# Designing a nanobody against a Bacillota mRNA interferase

A loop phenylalanine stands out at this site on an mRNA interferase from Bacillota. It sits beside a proline, forming a hydrophobic patch among charged and polar neighbors.

Target sequence: MKEFIYRKGDVFLADLGIPHGSEQGGRRPVVIIQNDDGCVYSPTVTMVPMTTAIKKPFQKSHYILRYSDCIRYRSMVEAEQIQTIDKDRIIRRIGHLDPRDISGIEEAMRNHFGFDIPDCIEAP

Starting nanobody: EVQLVESGGGLVQAGGSLRLFCAASGFTVSSYYMAWLRQAPGKRREWVALIIPDDFKLYADSVKDRFTISRDNAKNTVSLQMNSLKPEDTAIYFCARRVYQNVDLWGQGTQVTVSS

Folding the sequences together gives this model.
Amino acid sequence: MKEFIYRKGDVFLADLGIPHGSEQGGRRPVVIIQNDDGCVYSPTVTMVPMTTAIKKPFQKSHYILRYSDCIRYRSMVEAEQIQTIDKDRIIRRIGHLDPRDISGIEEAMRNHFGFDIPDCIEAP
Amino acid sequence: EVQLVESGGGLVQAGGSLRLFCAASGFTVSSYYMAWLRQAPGKRREWVALIIPDDFKLYADSVKDRFTISRDNAKNTVSLQMNSLKPEDTAIYFCARRVYQNVDLWGQGTQVTVSS
């Protein structure tokens, strides 16, 4: 079985299975959002799915991706759909996102989880 | 100095057309996600249109097929062509810059009033 190397910002085709409720499912591109070191020894990987259903584009947890070699259809990431999945759900590598899109997804995650570090570091 | 200045608002009869302009200074509009939003009296500010660097455009359902967002890179402006205007389009229209998923720069707004 061919093992993949997973790096943050890589796009893979994955089979997420039958969705429960409002969860995203089925075969779709996913973006790896886990740090590279965490991917090597784990049987799982953390990702956000991509969708072509552009709903609520101004929601701060949603990020519309740029077109690129690996993003041929208008696609959006919904940070609230983040999942940790087993690596055997990964089918093949599609490509790697533009660094600006990686930053946009990270900001969408920050907005969703409420992680906020002020622009200025407060003095002790 | 980084700023956005809207213009082109005014009073127009229903069924008419109006074109709004947003002049940017201190940055290049083609590098950013740029948007038009509007706020009617007593209502929350709502998004109207979005344009991103690869020229993808998205519209709120209420204005789809009537409004067109566009960008002029030579003039460093974003515009909103508004056709078939309705009284419910009456609002203050704002130009906005998005950095990633946050609006970090707003214009002062321009009033559009559509009379029946």
């Amino acid at each position: 079985m061919k093992e993949f190397i997973y790096r943050k910002g890589d796009v893979f085709l994955a089979d997420l299975g039958i969705p429960h409720g409002s969860e995203q499912g089925g075969r779709r591109p996913v973006v790896i959002i886990q740090n590279d070191d965490g991917c090597v020894y784990s049987p799982t990987v953390t990702m956000v799915p991509m969708t072509t259903a552009i709903k609520k584009p101004f929601q701060k947890s949603h990020y519309i991706l740029r077109y690129s070699d690996c993003i041929r259809y208008r696609s959006m990431v919904e940070a609230e759909q983040i999942q940790t999945i087993d690596k055997d759900r990964i089918i093949r590598r599609i490509g790697h996102l533009d660094p600006r899109d990686i930053s946009g997804i990270e900001e969408a995650m920050r907005n969703h989880f409420g992680f906020d570090i002020p622009d200025c570091i407060e003095a002790p | 100095e980084v700023q956005l200045v809207e213009s082109g608002g005014g009073l127009v009869q229903a069924g008419g057309s109006l074109r709004l302009f947003c002049a940017a200074s201190g940055f290049t509009v083609s590098s950013y996600y740029m948007a038009w939003l509007r706020q009617a009296p007593g209502k929350r500010r709502e998004w109207v249109a979005l344009i991103i660097p690869d020229d993808f455009k998205l519209y709120a359902d209420s204005v789809k097929d009537r409004f067109t967002i566009s960008r002029d890179n030579a003039k460093n402006t974003v515009s909103l062509q508004m056709n078939s205007l309705k009284p419910e389009d009456t609002a203050i229209y704002f130009c906005a810059r998005r950095v990633y998923q946050n609006v970090d720069l707003w214009g002062q707004g321009t009033q559009v009033t559509v009379s029946s």

All structures and outcomes here are computational predictions, with no measurement to confirm them. Numbering is sequential along each chain and follows no antibody scheme.

That phenylalanine is target F58, initially surrounded by binder A35, W47, L50 and R98. The binder's CDR2 loop meets target Y67 and R74, while CDR3 lies against the target helix carrying S103, G104 and E107. Each mutant is made from, and compared with, the best design so far, called the reference.

1. I52L + K57P + Q101S ranks higher and becomes the reference. In CDR2, L52 settles against target R74, which isoleucine only grazes. In CDR3, S101 keeps just light contacts, giving up glutamine's packing and its hydrogen bond to the target H62 backbone. Binder position 57 makes no lasting contact either way. Leucine may fit better, but no substitution can be credited alone.

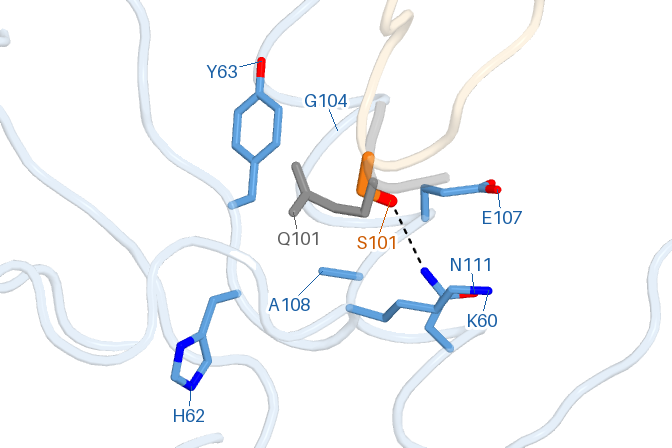
Q101S near target K60, H62 and E107, with the old side chain gray, the new one orange and target residues blue. These views use one predicted model apiece and draw its polar contacts as dashes; some don't hold up in repeat predictions, and the text doesn't count them.

2. R98L + Y100T + N102Q ranks far lower. In the reference CDR3, Y100 covers target S103, G104 and E107, N102 hydrogen-bonds to that E107, and R98 brushes target P57 and H62. The mutant cannot be placed reliably, so its contacts are unknown. Threonine may be too small to cover the helix as a ring does.

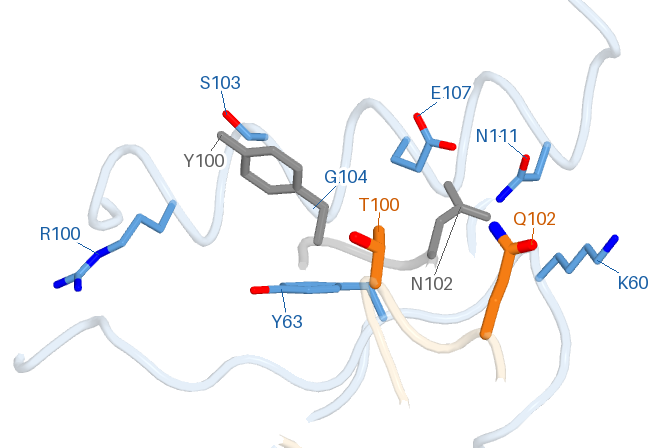
Y100T and N102Q beside target S103, G104, E107 and N111.

3. With L50Y + R98F, the modelled interface deteriorates. Framework Y50 keeps leucine's contact with target F58 and also reaches target I64, while F98 loses arginine's light touch on target P57 and H62. Either the added bulk or the missing arginine could outweigh the new contact.

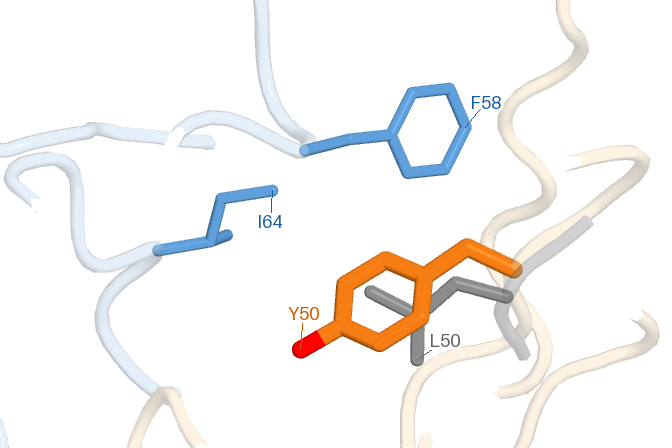
L50Y next to target F58 and I64.

4. Y33V + L52I + Y100Q is predicted to be very harmful. It removes the CDR1 tyrosine that hydrogen-bonds to the target I64 backbone, reverts the leucine against target R74, and takes the CDR3 ring off the helix. No dependable pose emerges, perhaps because several supports change at once.

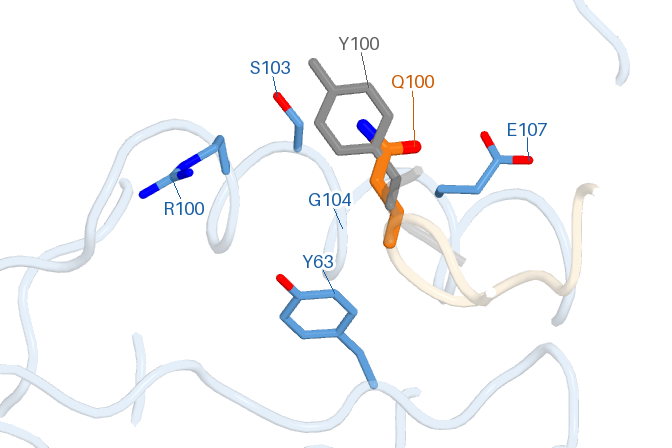
Y100Q with target Y63, S103, G104 and E107.

5. S31H + L52Y + F56I ranks much lower. Binder S31 only skims target R66 in the reference, whereas L52 and F56 both rest against target R74. Moving the aromatic ring from position 56 to 52 might spoil that fit, although the mutant's placement is too uncertain to tell.

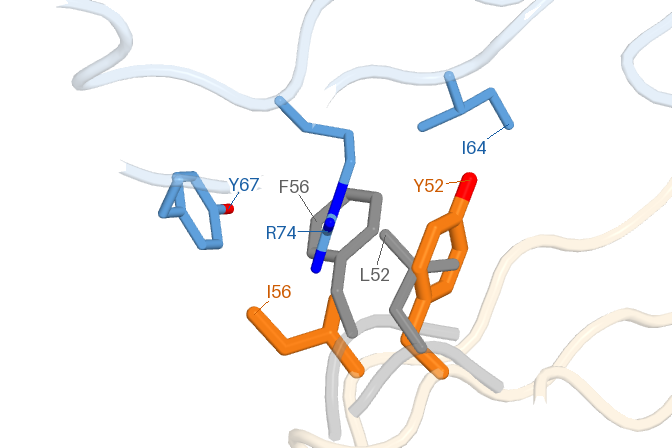
L52Y and F56I around target I64, Y67 and R74.

6. Under R98L + Y100R, the modelled interface deteriorates sharply. An arginine at binder position 100 might seem a natural partner for target E107, but no convincing complex forms. The helix also carries the target's own R100, so charge repulsion is possible, as is a cost from losing the tyrosine ring or binder R98.

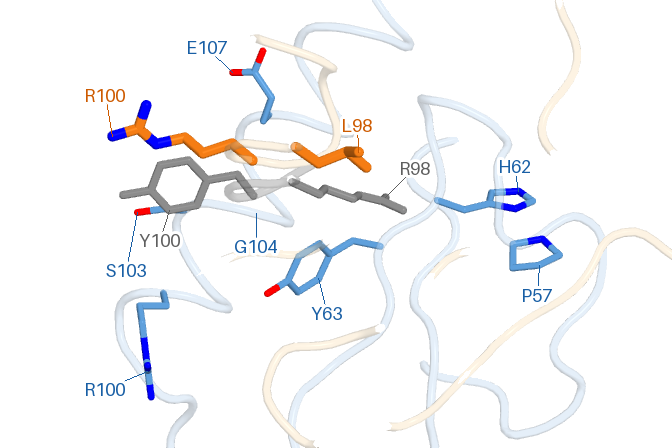
Y100R and R98L with target P57, H62, R100 and E107.

7. S31T + L52M + D54F is predicted to be harmful. Phenylalanine cannot reproduce the salt bridge from binder D54 to target R74, and methionine replaces the leucine against that same arginine. The lost charge seems a likelier cause than the mild change near target R66, but there is no trustworthy pose to check.

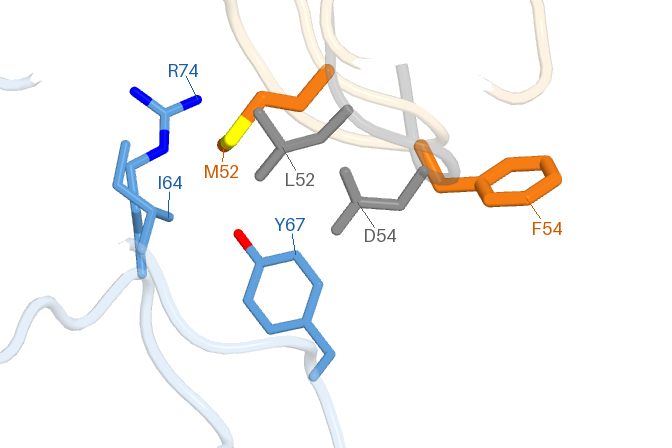
L52M and D54F near target I64, Y67 and R74.

8. L52A + P53S + D54E ranks lower. In CDR2, A52 no longer reaches target R74, and E54 trades the salt bridge for a glancing contact with target Y67. S53, like proline, just brushes target R66. New contacts from binder L58 to target I54 and binder R98 to the target P57 backbone do not compensate. Glutamate keeps the charge, so side-chain length may matter too.

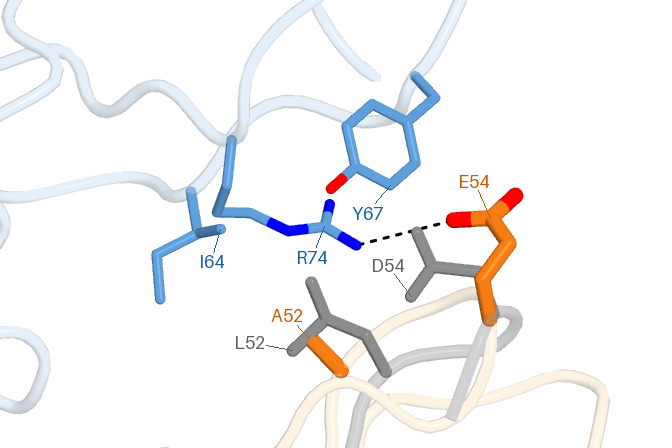
D54E and L52A beside target I64, Y67 and R74.

9. Y33A + F56Y + Y100L is predicted to be harmless, ranking about level, and the reference stays. A33 loses the hydrogen bond to target I64, Y56 remains against target R74, and L100 still covers target G104 and E107, though not S103. This suggests that the CDR1 bond is dispensable here and that a nonaromatic hydrophobe can serve on the helix.

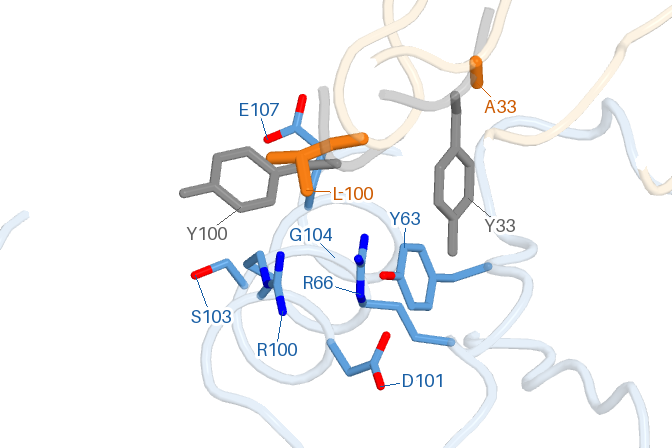
Y100L and Y33A with target Y63, R66, G104 and E107.

10. Y33F + L52M + R98F ranks far lower. F33 lacks the hydroxyl that bonds to target I64, yet the previous mutant tolerates losing that bond. Suspicion therefore leans toward M52, replacing a partner of target R74, or F98, replacing the arginine near target P57. With no reliable pose, the cause remains open.

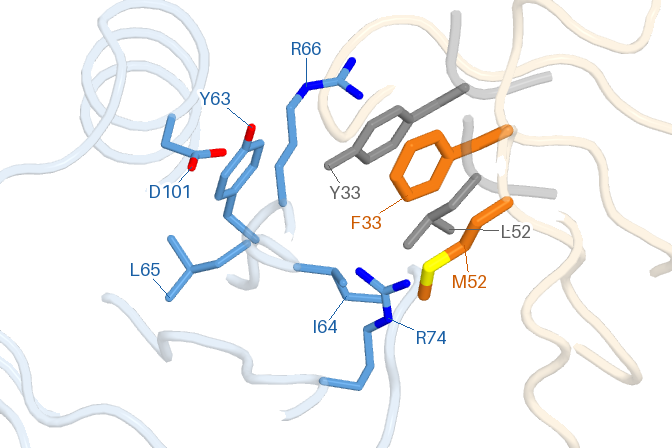
Y33F and L52M near target I64, R66 and R74.

11. With Y33E + P53L + F56Y, the modelled interface improves, giving a new reference. E33 exchanges tyrosine's backbone bond for packing and a salt bridge with target R66, a good charge match. L53 reaches target Y67, and Y56 stays on target R74. The binder also shifts, bringing its A35 and L37 onto target F58 and its W47 onto target P57, while its L58 leaves target I64. The benefit may be spread across these changes.

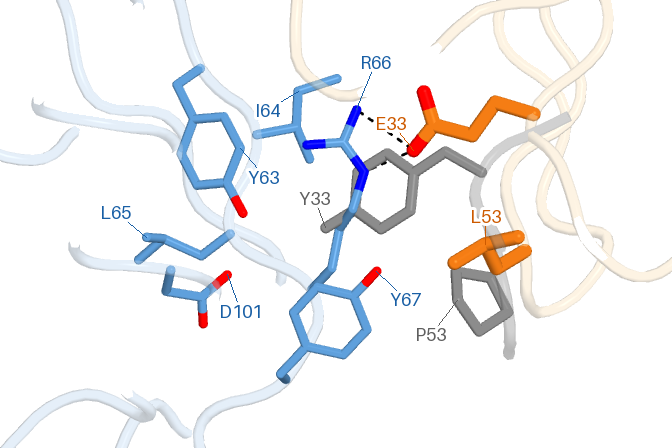
Y33E and P53L alongside target I64, R66 and Y67.

12. L58T + N102S is predicted to be strongly harmful. Framework position 58 moves from target I54 to target P57. In CDR3, the shorter S102 loses asparagine's hydrogen bonds to target K60 and E107. The pose shifts, and the contacts just gained by binder A35, L37 and W47 disappear, so the replaced residues may help hold that orientation.

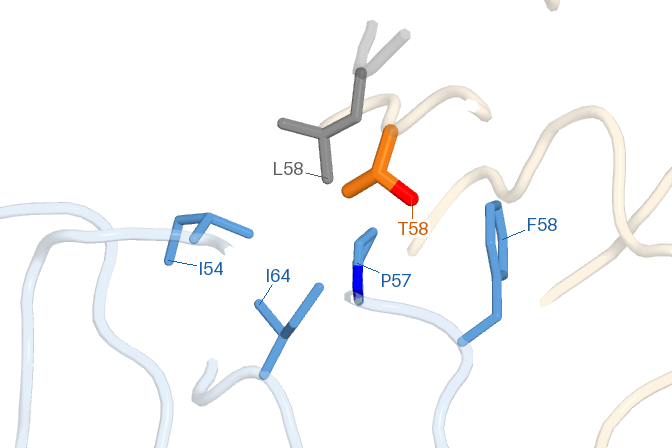
L58T among target I54, P57, F58 and I64.

13. R98L + Y100N + S101H ranks much lower. In the current reference, R98 bonds to the target P57 backbone and leans on target F58, Y100 covers the helix and target Y63, and S101 bonds to the target H62 backbone. All of this goes, leaving H101 against target Y63. As the binder moves, its L58 regains target I64, but its A35, L37 and W47 lose their loop contacts. CDR3 appears to help position the whole nanobody.

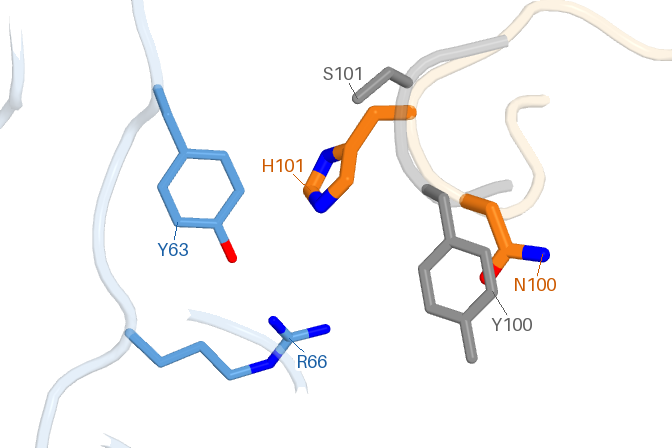
Y100N and S101H near target Y63 and R66, with the old binder laid onto the new pose.

14. For E33Y + Y100R + V103I, the modelled interface deteriorates greatly. The substitutions remove the salt bridge to target R66, replace the ring on the helix and enlarge a CDR3 valine touching target F58. No clear pose results. Both mutants containing Y100R fare badly, though neither isolates it.

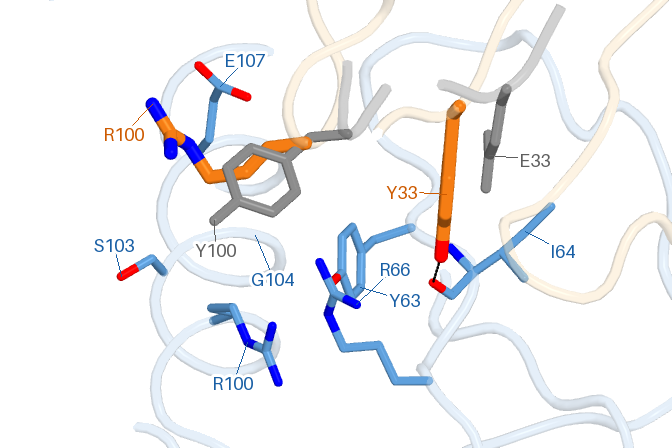
Y100R and E33Y with target R66, R100, G104 and E107.

15. L58W + V103I is predicted to be helpful, and both substitutions enter the reference. Where framework leucine meets target I54, tryptophan lies against target P57 and F58, whose rings suit its broad face. Binder D54 also gains packing and a hydrogen bond with target Y67. Meanwhile, binder positions 35, 37 and 103 lose target F58, and binder W47 loses target P57. Tryptophan is the more plausible contributor, but it is not tested alone.

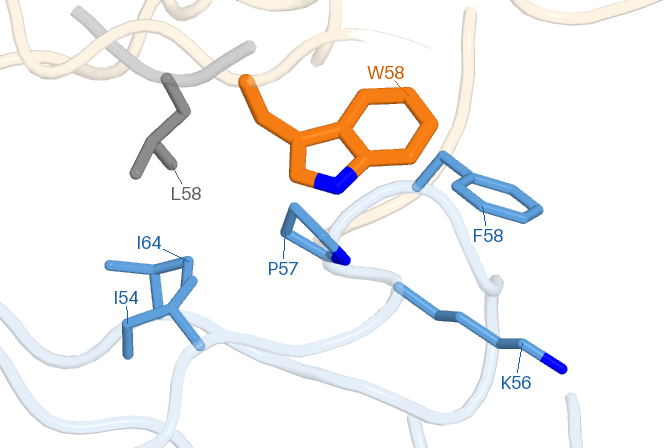
L58W beside target I54, P57 and F58.

16. L52R + L53W + D54Y ranks far lower. In the reference, L52 now rests on target I64, L53 grazes target R66, and D54 engages target Y67 and R74. The mutant has no credible placement. Three larger side chains could crowd CDR2, and removing an acid while adding an arginine probably suits this positive patch poorly.

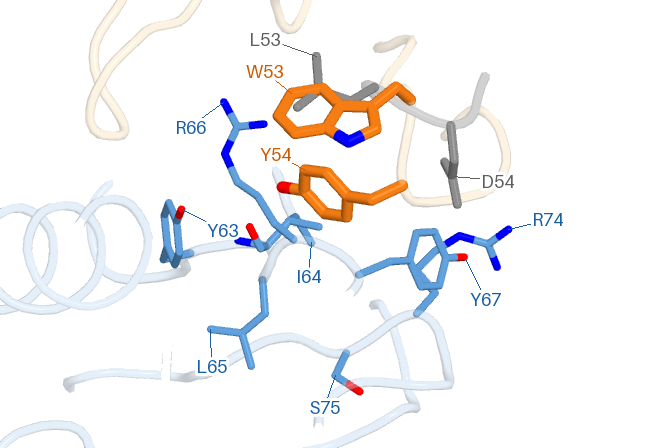
D54Y and L53W near target R66, Y67 and R74, with the mutant laid onto the earlier design's pose.

17. D54W + Y56F + S101T is predicted to be very harmful. The acid facing target R74 is lost again, while binder position 56 stays aromatic. Threonine adds a methyl group where S101 fits against target K60 and bonds to the H62 backbone. Lost charge or crowding could be responsible, but the modelled complex is too uncertain to distinguish them.

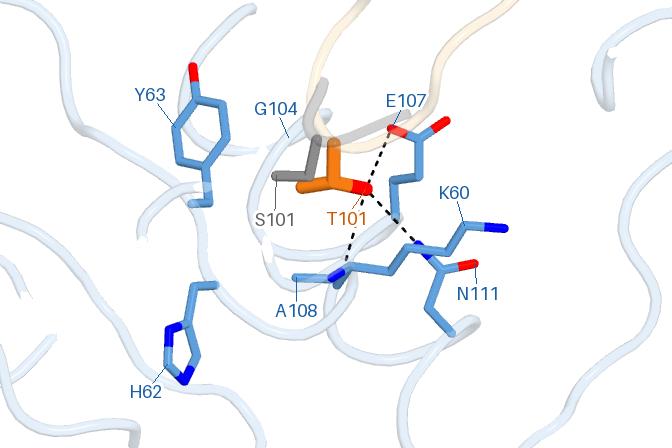
S101T among target K60, H62, Y63 and E107.

18. With R98L + S101H, the modelled interface deteriorates severely. Leucine cannot make arginine's hydrogen bond to the target P57 backbone, and histidine is much bulkier than the serine bonded to target H62. No dependable pose remains, consistent with these CDR3 residues acting as anchors.

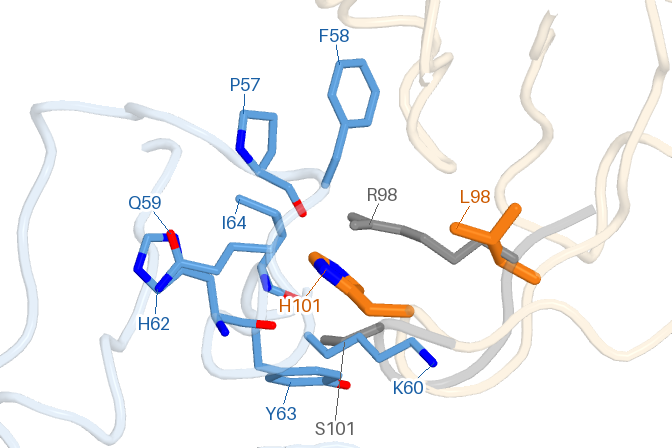
S101H and R98L with target P57, F58, K60 and H62.

The best design is mutant 15, carrying Y33E + I52L + P53L + F56Y + K57P + L58W + Q101S + V103I. It ranks far higher than the start, and its interface is predicted with moderate confidence.

Final sequence: EVQLVESGGGLVQAGGSLRLFCAASGFTVSSYEMAWLRQAPGKRREWVALILLDDYPWYADSVKDRFTISRDNAKNTVSLQMNSLKPEDTAIYFCARRVYSNIDLWGQGTQVTVSS

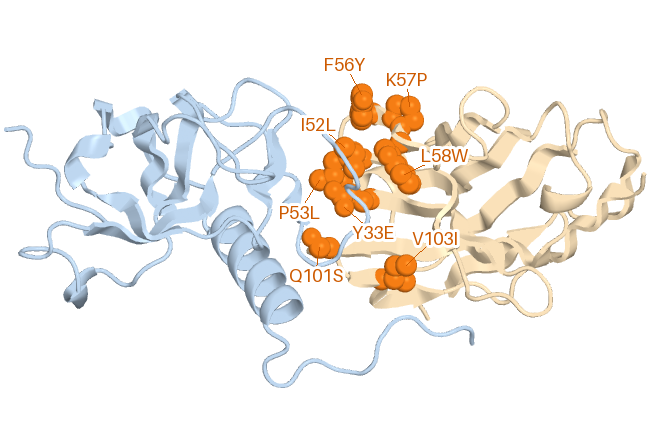
The final complex, with the target pale blue, the binder pale orange and side chains that differ from the start as orange spheres.

What does this target want from a binder? At its P57 and F58 loop, the predictions favor broad hydrophobic surfaces, supplied by framework W47, L50 and W58, with binder R98 bonding to the backbone. Around target I64, Y67 and R74, they favor a CDR2 with leucine at 52, aspartate at 54 and an aromatic ring at 56. Binder E33 and L53 arrive with an improvement, though neither is among the main final contacts.

In CDR3, the predictions favor tyrosine at 100 to cover the helix, with leucine apparently tolerated. They also favor a small serine at 101 for the target H62 backbone, and asparagine at 102 for target E107 and N111.

They disfavor replacing binder R98 or D54, even swapping the latter for glutamate. They also disfavor small polar residues, glutamine or arginine at binder position 100, and larger side chains at 101. Because every mutant combines substitutions, these preferences are inferences from recurring patterns.